# Binding a helical surface of a Clostridium CBS domain-containing protein

This site on a CBS domain-containing protein from Clostridium poses a problem of mixed chemistry. Its helices present leucine, isoleucine and valine alongside lysine and glutamate, and its loops add asparagine and aspartate. A binder has to cover the nonpolar side chains while leaving the polar groups either water or a partner.

Target sequence: MLCDIMNTHVIVLNPKDSIKKALNLMNENNINGAPVADEEGNLIGMIVKADIYRFLMEEGHYDTCPVEWVMTKEVFTASEEEDVISIAKKILDKDIIAMPIVDSSKKLLGIVSVEDILKSLIYKLK

The starting design is an 89-residue minibinder with four helices: SRRRRNLANLARGFYKEIAAFSGGRLERKSAGEAAFKFLSKKYGDNKELVEVLFEILSKFMEAAFELSGKDVLTEDEYAKYYVEYFFSQ

Structure prediction before any mutation:
């Protein structure tokens, strides 16, 4: 079941958080990206370090700027009802390594990574 | 860090399972066949699942061979390059 493998203890950013805060959290937690959610927990974007660095290379762009200026707003997601094969196919097809899981109201429920899939499907049956 | 150690341990687990199908070592020329045999033994009734997992594992193995510049990897080397590739994504 997808709920058995997804990570529900996720570092989540607010759209008004600064890019500086986002980078610090990513570095402290050894992650390259994080979901962005509103105050109600609805997924509104995804931000990764590569996008932040690209943004900061342009004149007039500062690490005090809000995450919402940099985040990807059309995020590839899966529902909690999707099976692991479907999610793995999306991850491969979109060339990503992690996918936010949302409910029917787009509320963020968790994240599933390639690591989670591999660990759950292969390693636990050793 | 703890996450890096967990990822390295996952990679070591895959190394052991895959290398068992190729004489105890992960070799570039046979890694794909060995991985396919491993996945087929474990999940053979689900061809679609085997295919998806094989493609994922193949990406990590190829990245490790490319990053190392080697055609044969030890368990320690594979774990190292697996983690490097994961965080380069």
């Amino acid at each position: 079941m997808l709920c058995d493998i997804m990570n529900t203890h996720v570092i989540v950013l607010n759209p008004k958080d600064s890019i500086k805060k986002a980078l610090n959290l990513m570095n402290e937690n050894n992650i390259n990206g994080a979901p962005v959610a509103d105050e109600e927990g609805n997924l509104i974007g995804m931000i990764v370090k590569a996008d932040i660095y690209r943004f900061l290379m342009e004149e007039g762009h500062y690490d005090t700027c809000p995450v919402e200026w940099v985040m990807t707003k059309e995020v590839f997601t899966a529902s909690e009802e999707e099976d692991v094969i479907s999610i793995a196919k999306k991850i491969l097809d979109k060339d990503i390594i992690a996918m936010p899981i949302v409910d029917s109201s787009k509320k963020l429920l968790g994240i599933v990574s390639v690591e989670d899939i591999l660990k759950s499907l292969i390693y636990k049956l050793k | 860090s703890r996450r890096r150690r967990n990822l390295a341990n996952l990679a070591r687990g895959f190394y052991k399972e895959i290398a068992a199908f190729s004489g105890g070592r992960l070799e570039r020329k046979s890694a794909g066949e060995a991985a396919f045999k491993f996945l087929s033994k474990k999940y053979g009734d689900n061809k679609e699942l085997v295919e998806v997992l094989f493609e994922i594992l193949s990406k990590f193995m190829e990245a490790a061979f490319e990053l190392s510049g080697k055609d044969v990897l030890t368990e320690d080397e594979y774990a190292k390059y697996y983690v490097e590739y994961f965080f380069s994504q």

All structures and outcomes here come from a computer's prediction of the complex, with nothing measured at the bench. Each round mutates the reference, the best design so far, and is compared with it.

## Round 1: F14L+F38W

The calculation strongly favors F14L+F38W, which becomes the reference. In binder helix 1, Phe14 lies against target Leu118 and Ile122, whereas Leu14 meets Leu121 and Ile122. In helix 2, Phe38 has no consistent partner, but the larger Trp38 reaches that same leucine and isoleucine. Binder Leu39 and Lys42 also gain packing with target Leu121, and binder Phe60 with target Leu118. The indole plausibly extends the cover over this nonpolar patch, though the two mutations' effects cannot be separated.

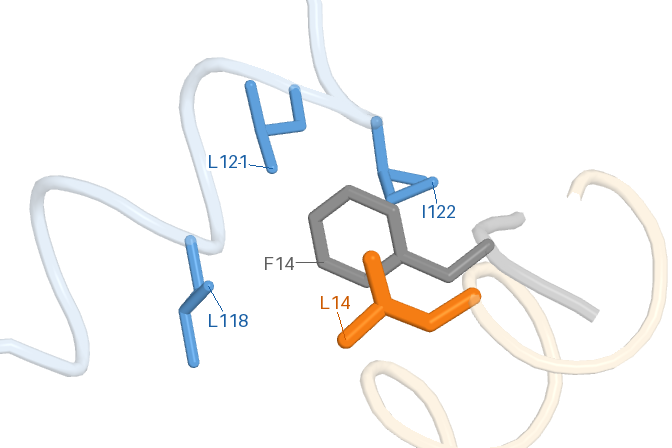
F14L beside target Leu118, Leu121 and Ile122, with the old side chain in gray, the new one in orange and target residues in blue. Only one of the repeated predictions is pictured each time, with dashes for its possible hydrogen bonds; some don't hold up in repeat predictions, and the text doesn't count them.

## Round 2: R3Y+L10V

R3Y+L10V leaves computed binding about level, and the reference stands. In binder helix 1, Arg3 forms a salt bridge with target Glu115 and a hydrogen bond to the Asn30 backbone. Tyr3 instead hydrogen-bonds to target Glu115 and the Asn32 backbone, while lying along Asn30 and Ile31. Shortening binder Leu10 to valine keeps target Leu118 and Lys119 in reach but gives up Ile122. The exchanges may simply balance.

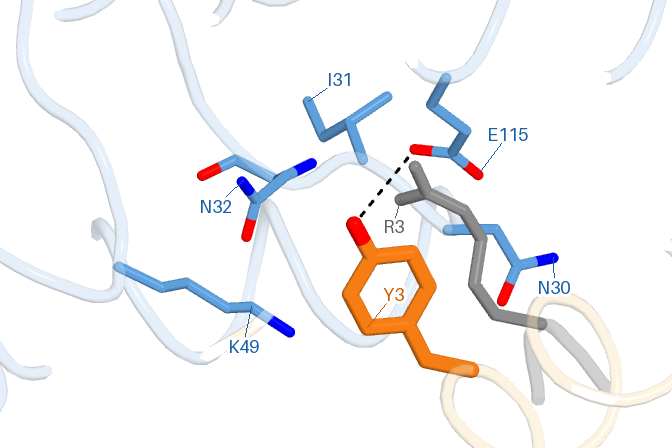
R3Y with target Asn30, Ile31, Asn32 and Glu115.

## Round 3: E48I+Q89W

E48I+Q89W is predicted to impair binding and is dropped. Glu48, in binder helix 3, rests against target Ile85 and Lys89 and pairs with the lysine's charge, while Ile48 only grazes them. At the binder's C-terminus, Trp89 keeps the glutamine's contact with target Ile97 and adds Val114. A reasonable reading is that this extra packing cannot repay the lost salt bridge and packing at position 48.

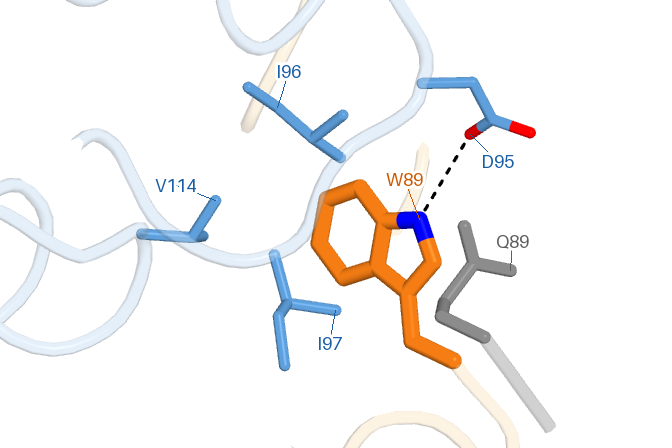
Q89W near target Asp95, Ile96, Ile97 and Val114.

## Round 4: V52W+L57V

V52W+L57V brings a large predicted loss, and neither mutation is kept. In helix 3 of the reference, Val52 sits against target Ala88 and Lys89, and Leu57 against target Leu118 and Leu121. The variant cannot be placed reliably on the target, so its contacts are unknown. Tryptophan may be too bulky for the space valine occupies, but that is an inference from size alone.

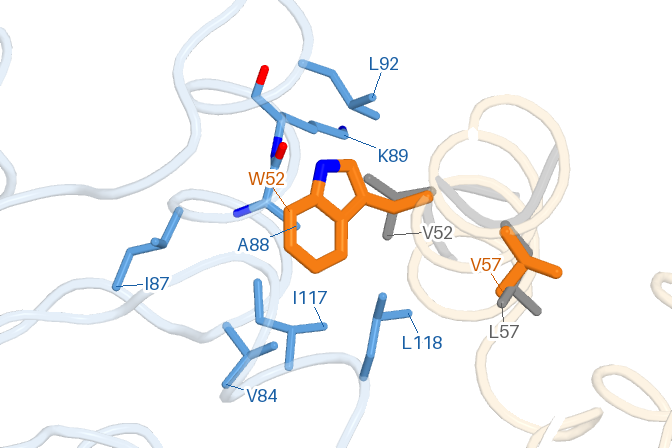
V52W+L57V laid onto the reference's pose, with target residues including Ala88, Lys89, Leu92 and Leu118.

## Round 5: L10T+F87M

Computed binding goes up with L10T+F87M, and both mutations enter the reference. Binder Leu10 touches target Leu118, Lys119 and Ile122, whereas Thr10 keeps only Lys119. In binder helix 4, Phe87 leans on target Asn32, and Met87 makes a backbone hydrogen bond to it. Binder Asn9 gains a backbone hydrogen bond to target Tyr123. Binder Ile56 and Phe86 pick up target Ala88 and Val114, respectively, while binder Leu57 loses Leu118. These scattered changes suggest that the binder settles differently, with the benefit spread beyond the mutated positions.

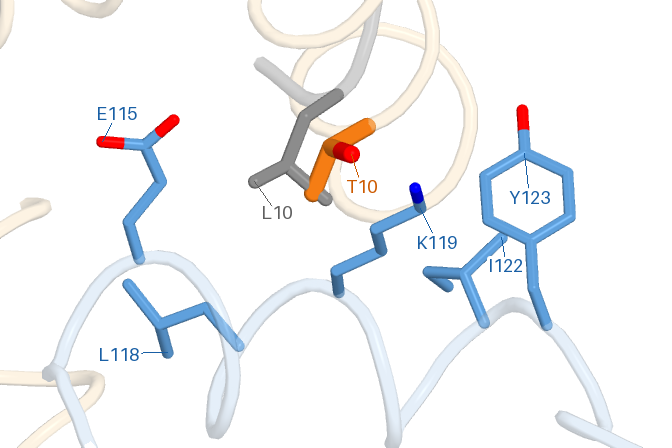
L10T among target Glu115, Leu118, Lys119, Ile122 and Tyr123.

## Round 6: L7D+L14I

The calculation is essentially indifferent to L7D+L14I, so the reference is unchanged. In binder helix 1, Asp7 stays against target Glu115 as Leu7 does, but brings like charges together. Ile14 retains target Ile122 and trades Leu121 for Leu118, a conservative exchange of nonpolar partners. The contacts do not explain why the neighboring acids carry no evident cost.

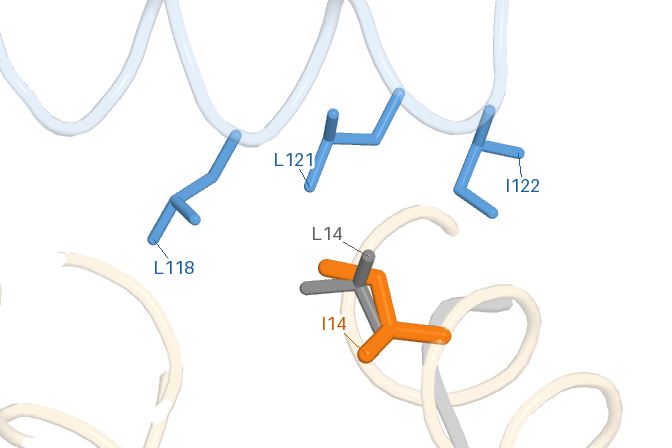
L14I facing target Leu118, Leu121 and Ile122.

## Round 7: F60V+Q89N

F60V+Q89N is predicted to improve binding and is carried forward as the reference. In binder helix 3, Phe60 spans target Val114 and Leu118. The smaller Val60 touches only Leu118, and binder Leu57 regains its own contact with that leucine. The terminal Asn89 meets target Ile97 just as Gln89 does. Removing the ring may let helix 3 seat more comfortably, although a contribution from the shorter amide cannot be excluded.

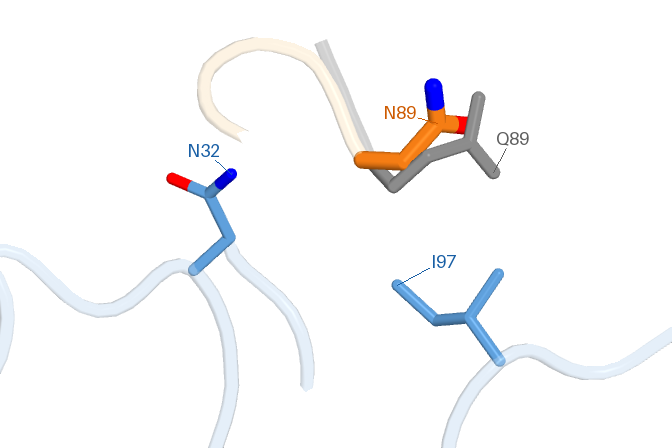
Q89N with target Asn32 and Ile97.

## Round 8: I56V+L57A

I56V+L57A makes little predicted difference and is not adopted. In binder helix 3, Ile56 fits among target Ala88, Leu92, Ile117 and Leu118, while Val56 holds just the leucines. Ala57 keeps only a trace of the contact that Leu57 makes with target Leu118. Binder Phe86 also loses that partner, and binder Leu39 gains target Leu121. This stretch appears to tolerate some trimming when the side chains stay nonpolar.

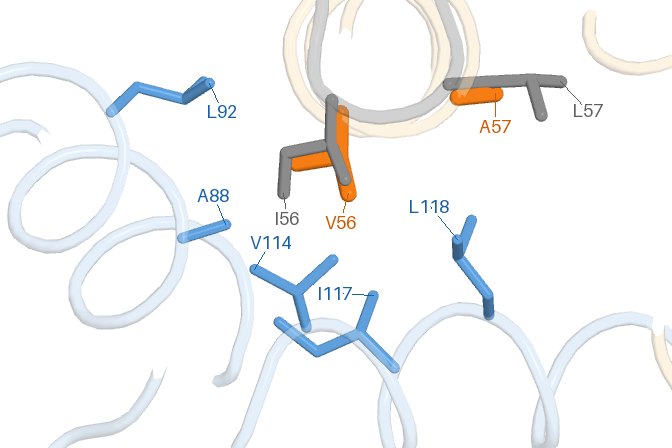
I56V+L57A opposite target Ala88, Leu92, Val114, Ile117 and Leu118.

## Round 9: I56K+Y82F

With I56K+Y82F, computed binding goes down sharply, and the pair is discarded. Binder Lys56 leaves the isoleucine's nonpolar partners and touches only target Val114, while binder Val60 loses Leu118. In helix 4, Phe82 preserves the tyrosine's packing against target Leu118. New contacts from binder Thr10 to target Leu118 and from the Phe86 backbone to target Asn32 do not compensate. The lysine is the likelier cause, since a charge is costly to place among hydrocarbon side chains.

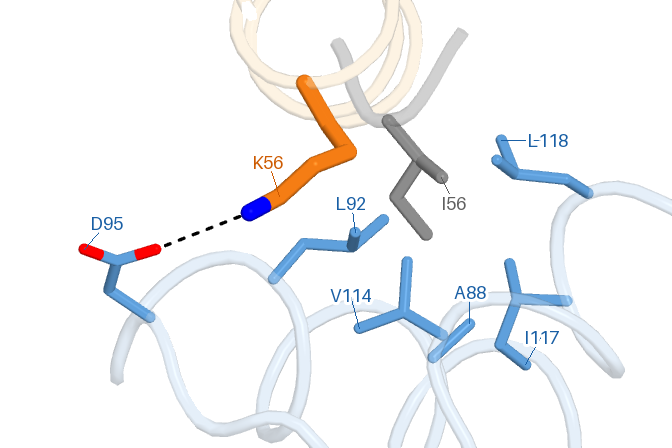
I56K with target Ala88, Leu92, Asp95, Val114, Ile117 and Leu118.

## Round 10: L7N+I56S

L7N+I56S is heavily disfavored by the calculation, and the reference holds. Binder Asn7 remains against target Glu115 and adds a hydrogen bond to it. Ser56, however, loses target Ala88 and Ile117 and scarcely reaches Leu92 and Leu118. Binder Lys42 also loses its hydrogen bond to the target Leu121 backbone. Given the tolerance for valine in round 8, serine is probably too small and polar to cover this patch.

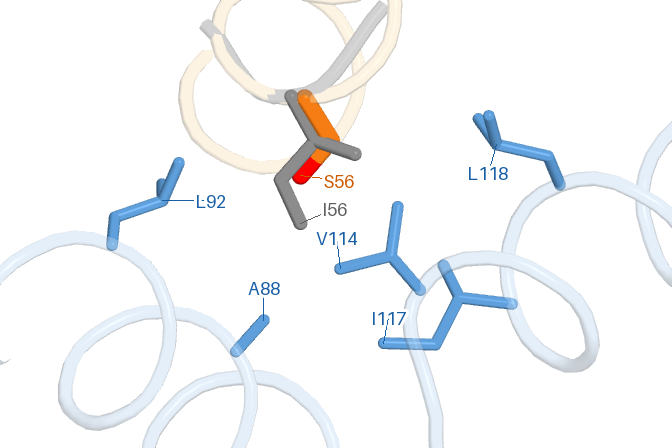
I56S amid target Ala88, Leu92, Val114, Ile117 and Leu118.

## Round 11: N9Q+A31V

N9Q+A31V is expected neither to help nor to hurt, and is left aside. In binder helix 1, Gln9 keeps the backbone hydrogen bond to target Tyr123 and adds packing there, while binder Phe86 loses target Leu118. Position 31 in helix 2 has no lasting contact as either alanine or valine. A backbone bond needs no particular side chain, which may explain the tolerance at position 9.

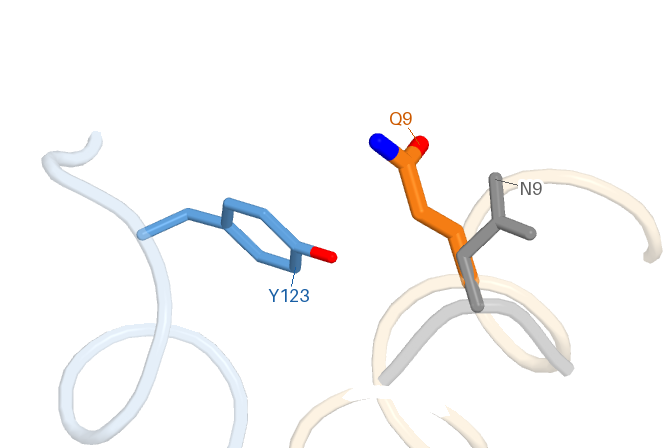
N9Q next to target Tyr123.

## Round 12: K29H+E55Q

Predicted binding holds steady with K29H+E55Q, so the reference stays. Binder loop position 29 does not consistently engage the target as lysine or histidine. In helix 3, Gln55 lies against target Leu92 as Glu55 does. That contact presumably uses the side chain's methylene groups, which the acid and the amide share.

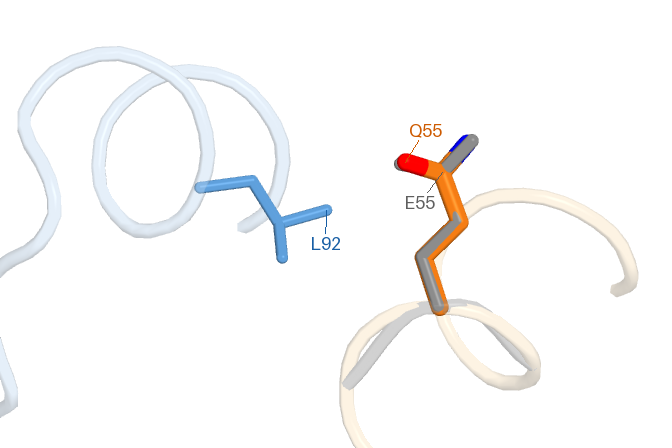
E55Q alongside target Leu92.

## Round 13: K42E+E55Q

K42E+E55Q comes out about even in the calculation and is not retained. In binder helix 2, Lys42 rests on target Leu121 and hydrogen-bonds to its backbone, whereas Glu42 makes no persistent contact. Binder Gln55 again preserves the packing with target Leu92. The lysine's bond seems dispensable, perhaps because water can replace it.

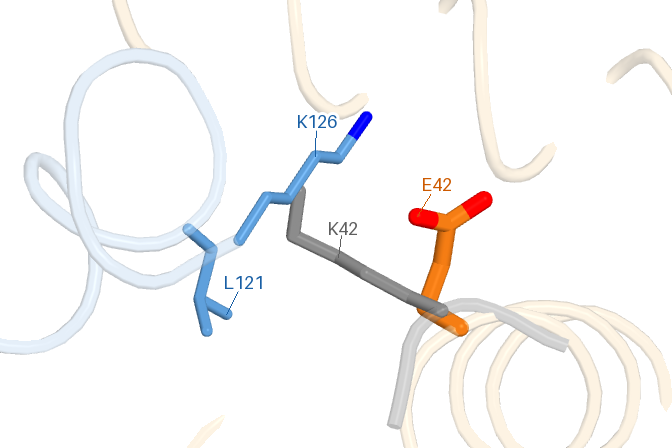
K42E with target Leu121 and Lys126.

## Round 14: N9D+E55Q

N9D+E55Q yields no appreciable predicted change, and the reference remains. Binder Asp9 maintains the backbone hydrogen bond to target Tyr123, and Gln55 still meets target Leu92. Each mutation swaps an amide and an acid of similar shape, suggesting that charge matters little at these positions.

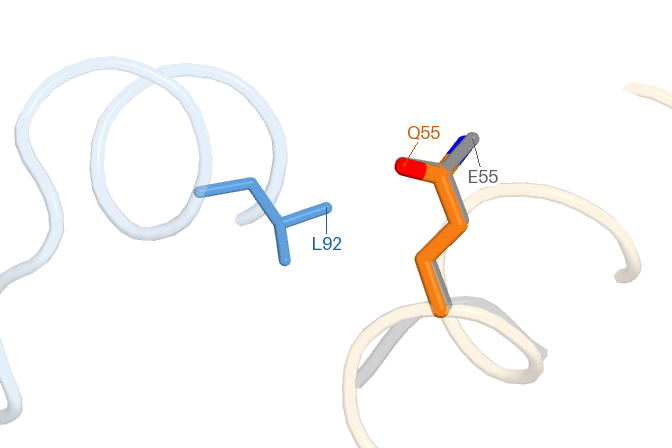
E55Q and the target's Leu92.

## Round 15: G13M+I56Y

G13M+I56Y is expected to hurt binding and is not taken forward. In binder helix 1, Met13 packs against target Ile122, which Gly13 hardly reaches. Tyr56 keeps target Ala88, Leu92 and Ile117, adds Ile91 and Val114, and hydrogen-bonds to the Ala88 backbone, but loses Leu118. Binder Leu39 and Leu57 both gain target Leu121. The broader contact does not account for the result, though a rigid phenol may fit this space less well than a compact aliphatic group.

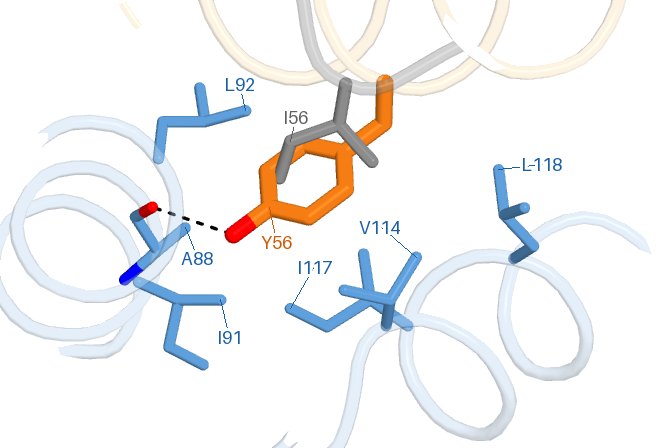
I56Y among target Ala88, Ile91, Leu92, Val114, Ile117 and Leu118.

## Round 16: L7A+L49S

L7A+L49S gives a predicted loss, leaving the reference in place. Binder Ala7 only brushes target Glu115, where Leu7 packs. In helix 3, Ser49 still meets target Ile85 but offers a hydroxyl in place of leucine's hydrocarbon. Binder Leu53 gains contact with that isoleucine, and Asn89 gains a backbone hydrogen bond to target Asn32. Both mutations remove nonpolar surface, and either could be responsible.

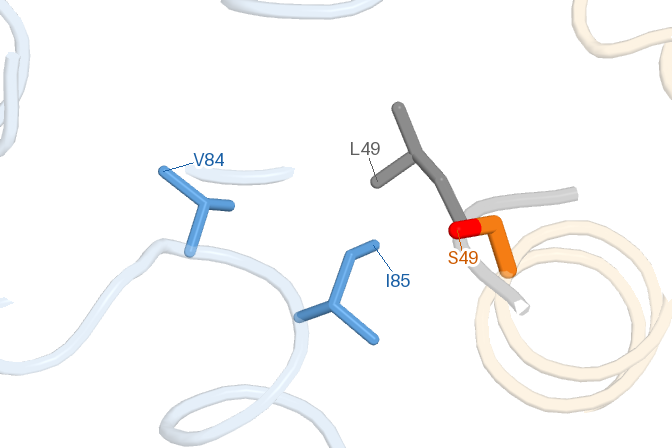
L49S near target Val84 and Ile85.

## Round 17: L49E+L57I

The calculation disfavors L49E+L57I, and it is set aside. Binder Glu49 remains against target Ile85, while Ile57 keeps target Leu118 and adds Leu121. Binder Thr10 gains target Leu118, but binder Leu14 and Ile56 lose target Leu121 and Ile117, respectively. Together with round 16, this suggests that a polar residue is a poor partner for Ile85, although the shifted packing may also contribute.

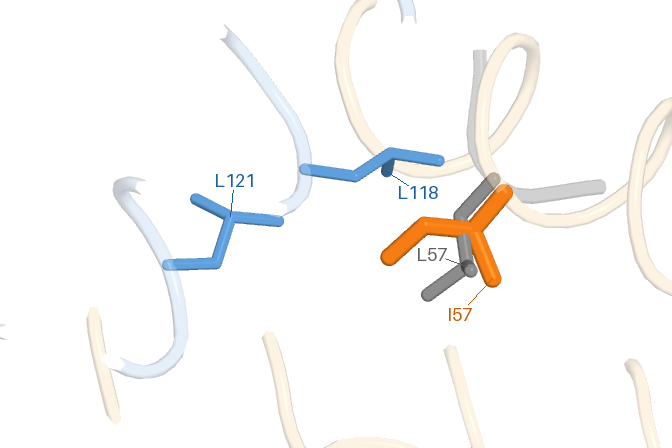
L57I beside target Leu118 and Leu121.

## Round 18: N6S+K42E

Computed binding is much the same with N6S+K42E, and the reference is kept. In binder helix 1, Ser6 hydrogen-bonds to target Lys119, which Asn6 only skims. Glu42 again gives up the lysine's contacts with target Leu121. In light of round 13, both changes probably have little effect.

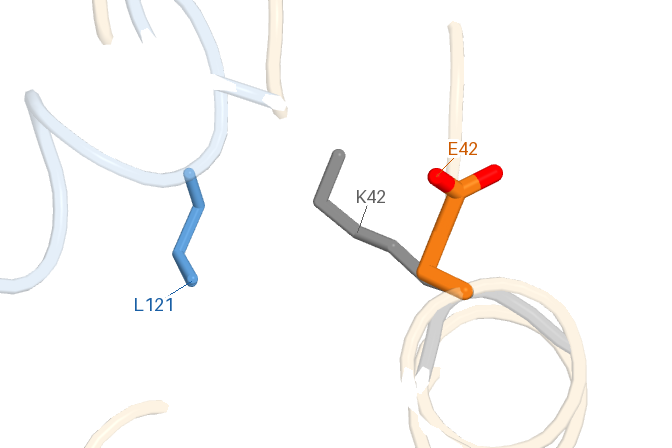
K42E near target Leu121.

## The resulting design

The best design overall is the reference from round 7, carrying L10T+F14L+F38W+F60V+F87M+Q89N. Its predicted binding is far better than that of the starting design.

Final sequence: SRRRRNLANTARGLYKEIAAFSGGRLERKSAGEAAFKWLSKKYGDNKELVEVLFEILSKVMEAAFELSGKDVLTEDEYAKYYVEYFMSN

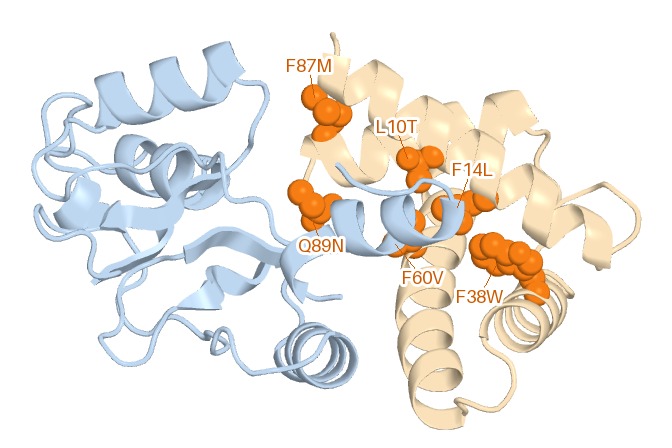
The whole final complex, with the target in pale blue, the binder in pale orange and side chains that differ from the start as orange spheres.

## What this target wants from a binder

The predictions favor closely fitted nonpolar cover over the target's helices. Because the mutations come in pairs, preferences at single positions are inferences. The clearest is at binder position 56, where isoleucine or valine suits the patch around target Leu92 and Leu118. Binder Leu49 and Val52 continue that surface toward target Ile85 and Ala88. The favored design also places an aliphatic residue at 14 and tryptophan at 38 over target Leu121 and Ile122, with a compact Val60 against Leu118. Threonine at binder position 10 and methionine at 87 are favored together.

Around this core, the model retains salt bridges from binder Arg3, Glu48 and Lys59 to target Glu115, Lys89 and Asp95, respectively. Glu48 looks worth preserving, tyrosine can apparently stand in for Arg3, and Lys59 is untested. Binder positions 6, 9, 29, 31, 42 and 55 accept the replacements tried.

The calculation disfavors variants with lysine, serine or tyrosine at binder position 56, tryptophan at 52, a polar residue at 49 or isoleucine at 48. Added hydrogen bonds and broader contact bring no predicted gain in variants that also disturb these positions.